Side-chain changes in an antibody against 7,8-dihydroneopterin aldolase

The target, 7,8-dihydroneopterin aldolase from Chitinophagaceae: MFVIQLNNLEFFAHHGIHEEERILGNSFIVNLSCSLKTYVDGVNKIEETVNYVSVYDIVKKRMAIPTPLLETVAKEIADEIAESDKRIQRIAVSIEKKGPPVAGMQGSVAVQYLKGF

The starting antibody Fv: VH: QVQLVQSGAEVKKPGASVKVSCKASGYTFTDALINWVRQATGQGLEWMGWMATKSGRIGYAQKFQGRVTMTRNTSISTAYMELSSLRSEDTAVYYCARYYWVETEGGPILKQVWGQGTTVTVSS VL: QSVLTQPPSVSAAPGQKVTISCSGSSSNIGSAFVYWYQQLPGTAPKLLIYSDDERASGIPDRFSGSKSGTSATLGITGLQTGDEADYYCGTYDTSLGFAGVFGGGTKLTVL

Predicted complex (target, then binder):
């Protein structure tokens, strides 16, 4: 089984349950992994692996749509990737909000959605 | 397109209060952020606060905390900024600005509209 | 004193290119969107760039925005005399509950 990873994808987006978050936006980091069925040793051709450009485009498009809950965004990204390539068995999507607007908080908040696990 | 019309110029004495209105035309009061920004003559822009119009959540600049009050009347599409305990340093043009997203076929775009400004003069 | 640092002035001849810098911190430019405003004499500010690099409606493509780390840049090519104005960067500080912050402004002179 091969796992294809898209790591540390950076987005400025407008996700959040508070109205000011959806208008002003925040910085987000997306980490994603896709597990493929492999019936033979190795992958020898580009069409035999996940098209990570297409996967990135799915993530980019969905992150551009302001959404109250990151759980919804993560799930819909995973569902769309699964629909785009039926060879994918498992998808993990992590979305981290780098600067949550919580006074005094120094850190981040993240959600992770696991599809096919 | 949305237009913002602000109330007229005000002359006040130190210690008084001023309440500036900002009326929106061409829309219903929806998800938006109203910013209040002031500018003294020959100076830069100074942020005073924002109000989220649907929820009523407010963020005031620390400098104005305790002197500024932001309110709205959604039935007439009007936002208000009241500044109390006026000083000569509060002499400025006061702007409202509305930030909101508009759905288009090419995806959402940000619209930002500024009022014409309200001159407040504080003199003894 | 402005939270965001801009050069106080820049100048260039018609047809030339100019850039205006804006320096901030990880809690503002590093974590939130940057906006650029044009203010012509005697008028309210006008939005040029939102979301770091997106042009506002009706803004020609000779205006551009970019961001790297805690710094942002406004670029103007093909300078015209009508571009003579004050230019402000602005953003929000996420660690302060989206408190708004502005640069001190840059006066552009077209010679």
């Amino acid at each position: 089984m091969f796992v294809i990873q898209l790591n540390n994808l950076e987005f400025f987006a407008h996700h959040g349950i508070h109205e000011e978050e959806r208008i002003l936006g925040n910085s987000f980091i997306v980490n994603l992994s896709c597990s493929l069925k492999t019936y033979v040793d190795g992958v020898n051709k580009i069409e035999e692996t996940v098209n990570y450009v297409s996967v990135y485009d799915i993530v980019k498009k969905r992150m551009a749509i302001p959404t109250p809950l990151l759980e919804t965004v993560a799930k819909e990204i995973a569902d769309e990737i699964a629909e785009s390539d039926k060879r994918i068995q498992r998808i993990a999507v992590s979305i981290e909000k780098k600067g949550p607007p919580v006074a005094g908080m120094q850190g981040s908040v993240a959600v992770q959605y696991l599809k096919g696990f | 397109q949305v237009q913002l019309v602000q109330s007229g110029a005000e002359v006040k004495k130190p210690g008084a209060s001023v309440k500036v209105s900002c009326k929106a035309s061409g829309y219903t009061f929806t998800d938006a952020l109203i910013n209040w920004v002031r500018q003294a003559t020959g100076q830069g822009l100074e942020w005073m606060g924002w109000m989220a119009t649907k929820s009523g959540r407010i963020g005031y600049a620390q400098k104005f905390q305790g002197r500024v009050t932001m309110t709205r009347n959604t039935s007439i599409s009007t936002a208000y900024m009241e500044l109390s305990s006026l000083r000569s340093e509060d002499t400025a043009v006061y702007y409202c600005a509305r930030y909101y997203w508009v759905e288009t076929e090419g995806g959402p775009i940000l619209k930002q509209v500024w009022g014409q400004g309200t001159t407040v003069t504080v003199s003894s | 004193q402005s939270v965001l640092t801009q050069p106080p002035s820049v100048s260039a001849a018609p047809g030339q290119k100019v850039t205006i810098s804006c320096s901030g911190s990880s809690s503002n430019i590093g974590s939130a969107f940057v906006y650029w405003y044009q203010q012509l004499p005697g008028t309210a500010p006008k939005l040029l760039i939102y979301s770091d690099d997106e042009r506002a409606s009706g803004i020609p493509d000779r205006f551009s925005g970019s961001k790297s780390g805690t710094s942002a840049t406004l670029g103007i090519t093909g300078l015209q005399t009508g571009d003579e104005a004050d230019y402000y960067c602005g953003t929000y500080d996420t660690s302060l509950g989206f408190a708004g912050v502005f640069g001190g402004g840059t006066k552009l002179t077209v010679l």

The site centred on a target helix running from Glu19 to Leu24, acidic at one end and hydrophobic at the other. VH CDR-H2 hydrogen-bonded to Glu19 and formed a salt bridge with Glu20, while VH Leu33, VL Tyr92 and VL Phe98 gathered around Leu24. VL also reached target Phe12 and the loop around Gly99.

All structures and binding outcomes here came from computation, and none was measured. Antibody residues carry a VH or VL label, and numbering is sequential along each chain. Each variant was compared with the template, the best design up to that point.

VL Ser95Met, in CDR-L3, left computed binding about the same. Serine had only grazed target Ala103 and Gly104, whereas methionine lay against Gly104, Met105 and Gln106 and made a backbone hydrogen bond with Gly104. VH Ala32 and VH Thr53 lost their backbone bonds to target Glu19, which may have offset the gain.

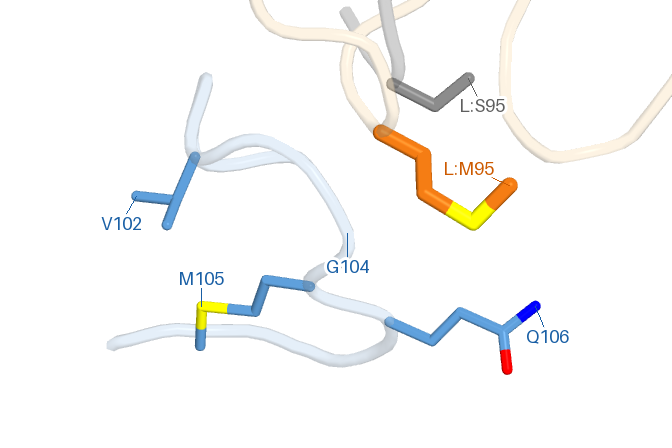
VL Ser95Met, with the old side chain in gray, the new one in orange, and target Val102, Gly104, Met105 and Gln106 in blue. Here and below, any dashes link polar atoms that lie close in one sampled model; the description keeps to bonds found in a majority of the models.

VL Tyr92Trp, in the same loop, was predicted to make little difference. Either ring rested on target Leu24, so the larger one found no new partner, and VH Thr53 lost its backbone bond to target Glu19. The starting design remained the template.

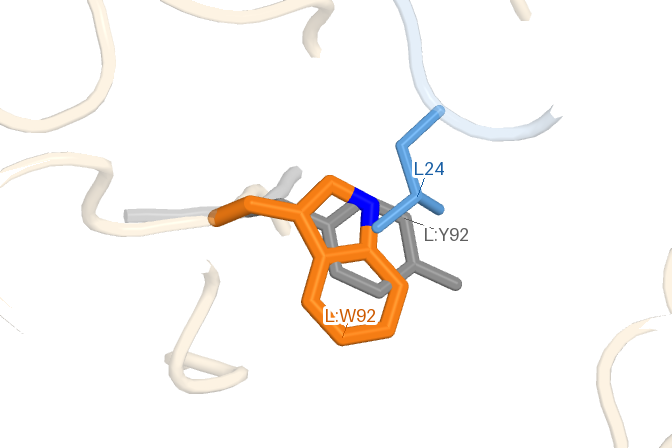
VL Tyr92Trp beside target Leu24.

VH Leu110Met, in CDR-H3, was predicted to improve binding and was carried forward. Leucine had made no consistent contact, and the longer, more flexible methionine just reached target Ile23. VH Ala32 meanwhile lost its backbone bond to target Glu19, so the contacts do not readily explain the gain.

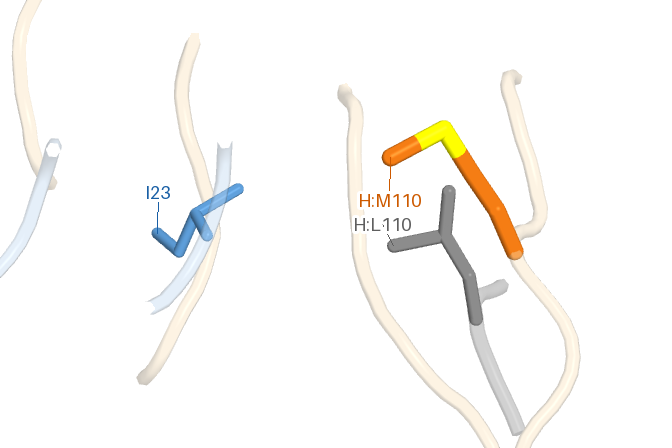
VH Leu110Met beside target Ile23.

With VL Thr94Phe, in CDR-L3, computed binding held level. Phenylalanine kept the packing against target Gly99 but lacked the hydroxyl that had bonded to its backbone. Elsewhere VH Asp31 gained a salt bridge with target Arg22 and contact with Glu19 and Ile23, perhaps in compensation. Threonine stayed.

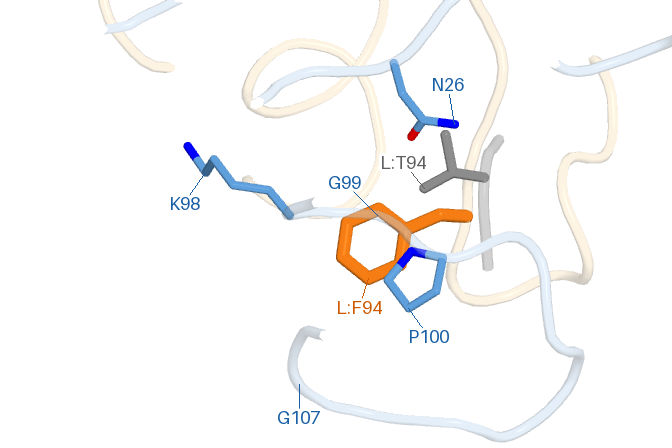
VL Thr94Phe with target Asn26, Lys98, Gly99 and Pro100.

VH Trp50Tyr, in CDR-H2, sent computed binding far down. Tryptophan had lain against target Glu20, and with tyrosine the antibody could not be placed reliably on the target. This template may have depended on the broader ring, but there were no trustworthy new contacts to compare.

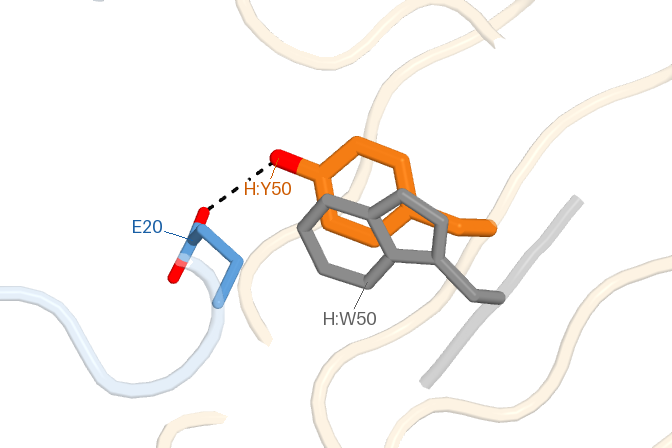
VH Trp50Tyr beside target Glu20.

VH Trp50Lys was predicted to impair binding severely. A positive charge might seem a natural partner for target Glu20, yet replacing the ring that had packed there again left no dependable binding arrangement. A flexible chain was probably a poor substitute for a flat aromatic face, and the template kept tryptophan.

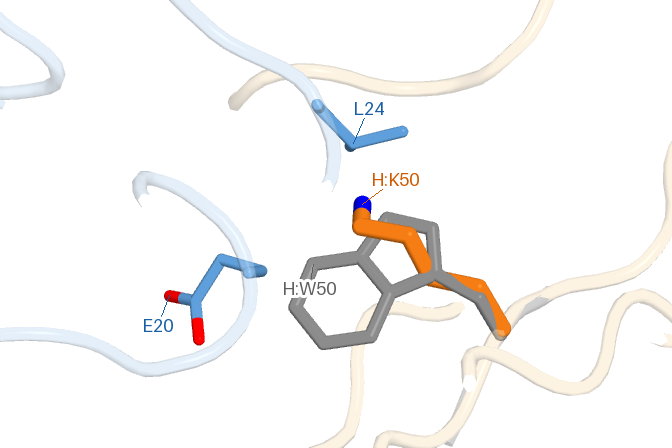
VH Trp50Lys, laid onto the template's pose, with target Glu20 and Leu24.

Computed binding went up with VL Ala32Met, in CDR-L1, and this variant became the template. Alanine had only skimmed target Phe12, while methionine settled against Leu24 and Gly25. VL Ser31 gained a backbone hydrogen bond to target Ser27, although VL Phe33 gave up its contact with Gly25. The longer nonpolar chain probably helped by covering the hydrophobic end of the helix.

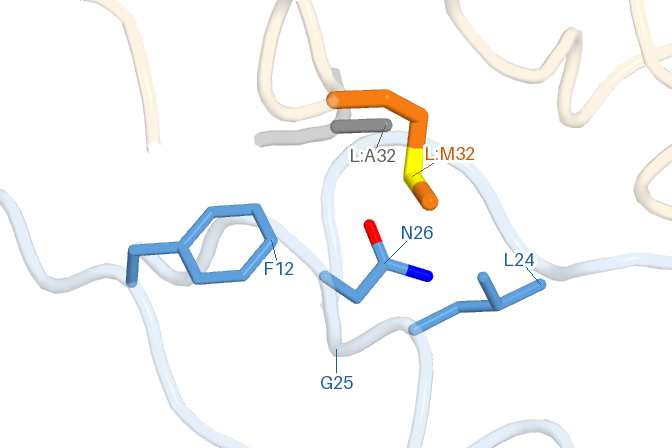
VL Ala32Met with target Phe12, Leu24, Gly25 and Asn26.

VH Asp31Gly, in CDR-H1, had no clear effect on predicted binding and was not kept. Aspartate had been in marginal contact with target Glu19, and glycine was similarly peripheral to Glu19 and Ile23. Removing a negative charge near a glutamate can relieve repulsion, but this one apparently cost little.

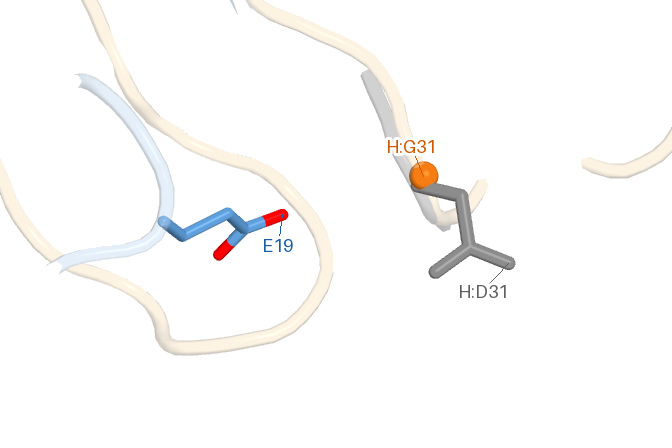
VH Asp31Gly beside target Glu19.

VL Phe98Gln, in CDR-L3, lowered computed binding. The phenyl ring had spanned target Glu20, Glu21, Leu24 and Pro101, and glutamine retained only Leu24 and Pro101. VH Ser55 also stopped packing against target Glu19. Even glutamates offer nonpolar carbon atoms to lean on, and a broad ring likely covered them better than a polar amide could.

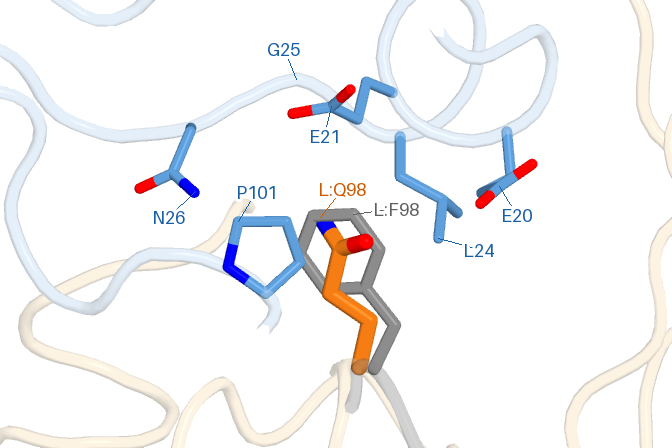
VL Phe98Gln with target Glu20, Glu21, Leu24 and Pro101.

VH Leu33Val, in CDR-H1, was predicted to impair binding. In the template, leucine touched target Ile23 and Leu24, whereas valine touched Glu20 and Ile23. Both side chains are hydrophobic, so the likely problem was reach, since the shorter valine no longer met Leu24. Leucine stayed.

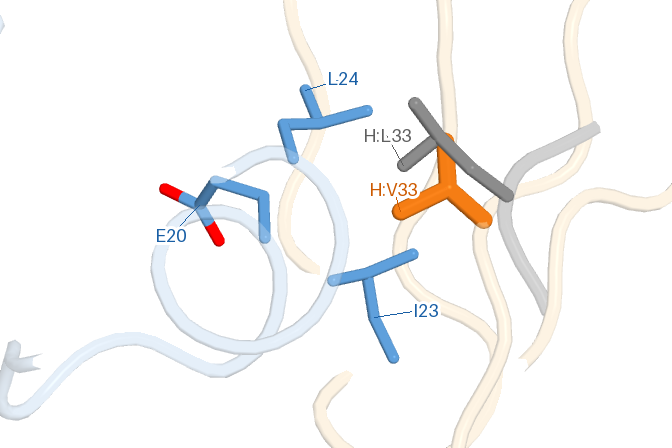
VH Leu33Val with target Glu20, Ile23 and Leu24.

VL Thr94Ile left predicted binding essentially unchanged and was set aside. Isoleucine added target Lys98 to the existing Gly99 contact. VH Ala32 and VH Thr53 gained hydrogen bonds to target Glu19, and VL Met32 reached target Phe12. Against that, VH Ser55 lost its packing with Glu19, and VL Ser31 and VL Ser95 lost backbone bonds to target Ser27 and Gly104, respectively. The exchanges seem to have balanced.

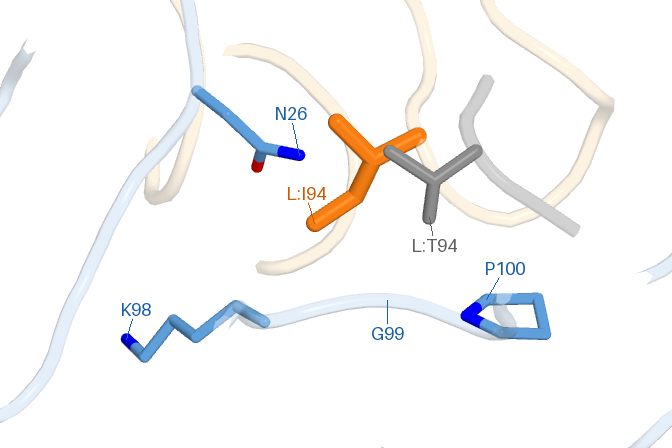
VL Thr94Ile with target Asn26, Lys98, Gly99 and Pro100.

With VL Met32Tyr, computed binding went down sharply. Tyrosine hydrogen-bonded to the backbone of target Leu24 and Gly25 and lay against Gly25 and Asn26, but methionine's packing with Leu24 was gone. So were the contact of VH Trp101 with target Ile23 and the backbone bond from VL Ser31 to target Ser27. The rigid ring may have disturbed the surrounding fit by more than its hydrogen bonds could repay.

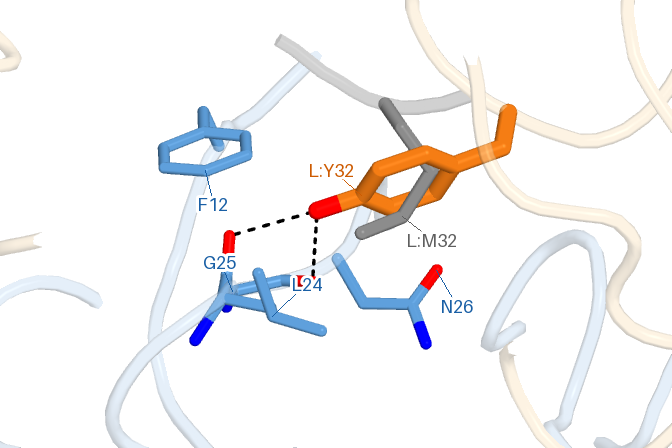
VL Met32Tyr with target Phe12, Leu24, Gly25 and Asn26.

VH Trp50Tyr, tried again on the template carrying VL Met32, left computed binding about level. Tyrosine rested on target Glu20 as tryptophan had. VL Ala32Met was the only difference from the earlier attempt, suggesting that added support from VL made the smaller ring tolerable. Tryptophan was retained.

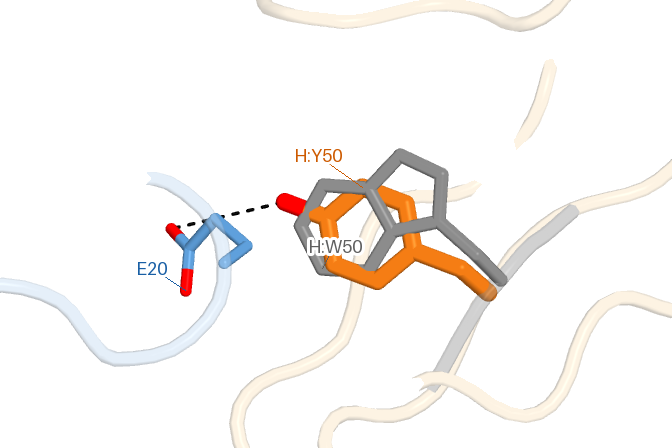
VH Trp50Tyr with target Glu20.

VH Ala32Ser, in CDR-H1, was predicted to be neutral and was not adopted. Both residues merely brushed target Glu19 and Ile23, so the added hydroxyl found no partner on the target. The backbone bond between VL Ser31 and target Ser27 disappeared without an evident penalty.

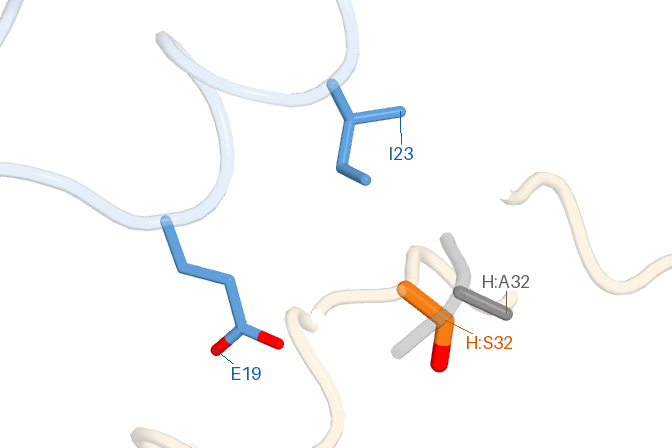
VH Ala32Ser with target Glu19 and Ile23.

VH Trp50Arg brought a large drop in computed binding. Arginine hardly met target Glu20, where tryptophan had packed, and formed no salt bridge. VH Ser55 also lost its packing with target Glu19, as did VL Phe98 with Leu24. Together with the lysine result, this suggested that the position needed ring packing more than an opposite charge.

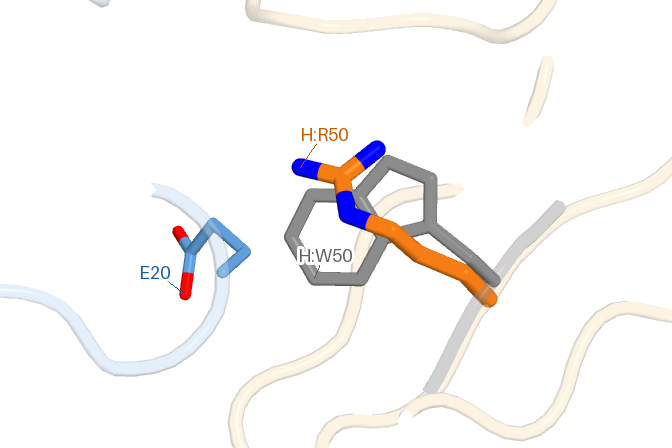
VH Trp50Arg beside target Glu20.

VH Tyr99Glu, in CDR-H3, was predicted to improve binding and was kept. Tyrosine had only grazed target Ile23, while glutamate packed against Leu24. Nearby, VH Trp101 traded a hydrogen bond to the backbone of target Ile23 for bonds to His14 and the Arg22 backbone, and gained contact with Pro66. An acid is an unexpected fit beside an acidic helix, so the benefit may have come from a slimmer side chain letting the loop settle differently.

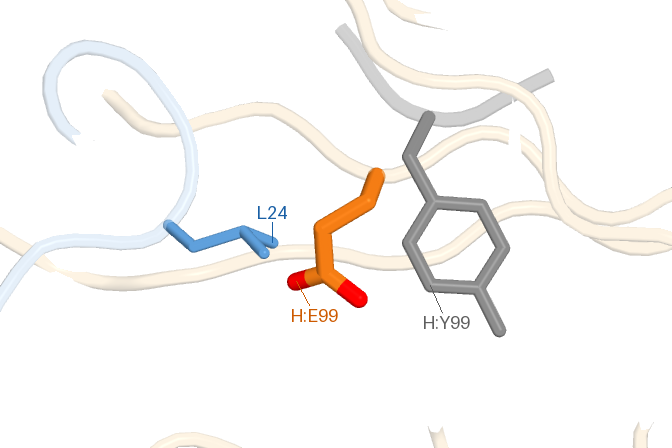
VH Tyr99Glu beside target Leu24.

The best design was VH Leu110Met + VL Ala32Met + VH Tyr99Glu, with a confidently modelled interface and computed binding far above that of the start.

Its sequence: VH: QVQLVQSGAEVKKPGASVKVSCKASGYTFTDALINWVRQATGQGLEWMGWMATKSGRIGYAQKFQGRVTMTRNTSISTAYMELSSLRSEDTAVYYCAREYWVETEGGPIMKQVWGQGTTVTVSS VL: QSVLTQPPSVSAAPGQKVTISCSGSSSNIGSMFVYWYQQLPGTAPKLLIYSDDERASGIPDRFSGSKSGTSATLGITGLQTGDEADYYCGTYDTSLGFAGVFGGGTKLTVL

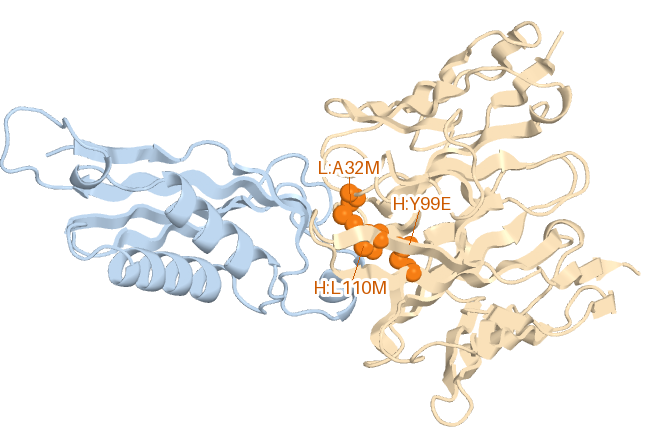
The whole final complex, with the target in pale blue, the antibody in pale orange and the changed side chains as orange spheres.

The predictions favored a binder that surrounds target Leu24 with side chains long enough to reach it. That meant leucine over valine at VH 33, phenylalanine over glutamine at VL 98, methionine over alanine or tyrosine at VL 32, and either tyrosine or tryptophan at VL 92. In CDR-H3 they favored VH Glu99 and VH Met110, which both met Leu24 in the final model, with the methionine also against target Phe12.

At the acidic end, the modelled interface used hydrogen bonds from VH Lys54 and VH Ser55 to target Glu19 and a salt bridge from VH Arg57 to Glu20, though these residues were never varied. VH 50 called for an aromatic ring, with tryptophan the safer choice. The changes tried at VH 31, VH 32, VL 94 and VL 95 mattered little. The predictions argued against putting a positive charge at VH 50 and against giving up packing on the helix, even in exchange for new hydrogen bonds.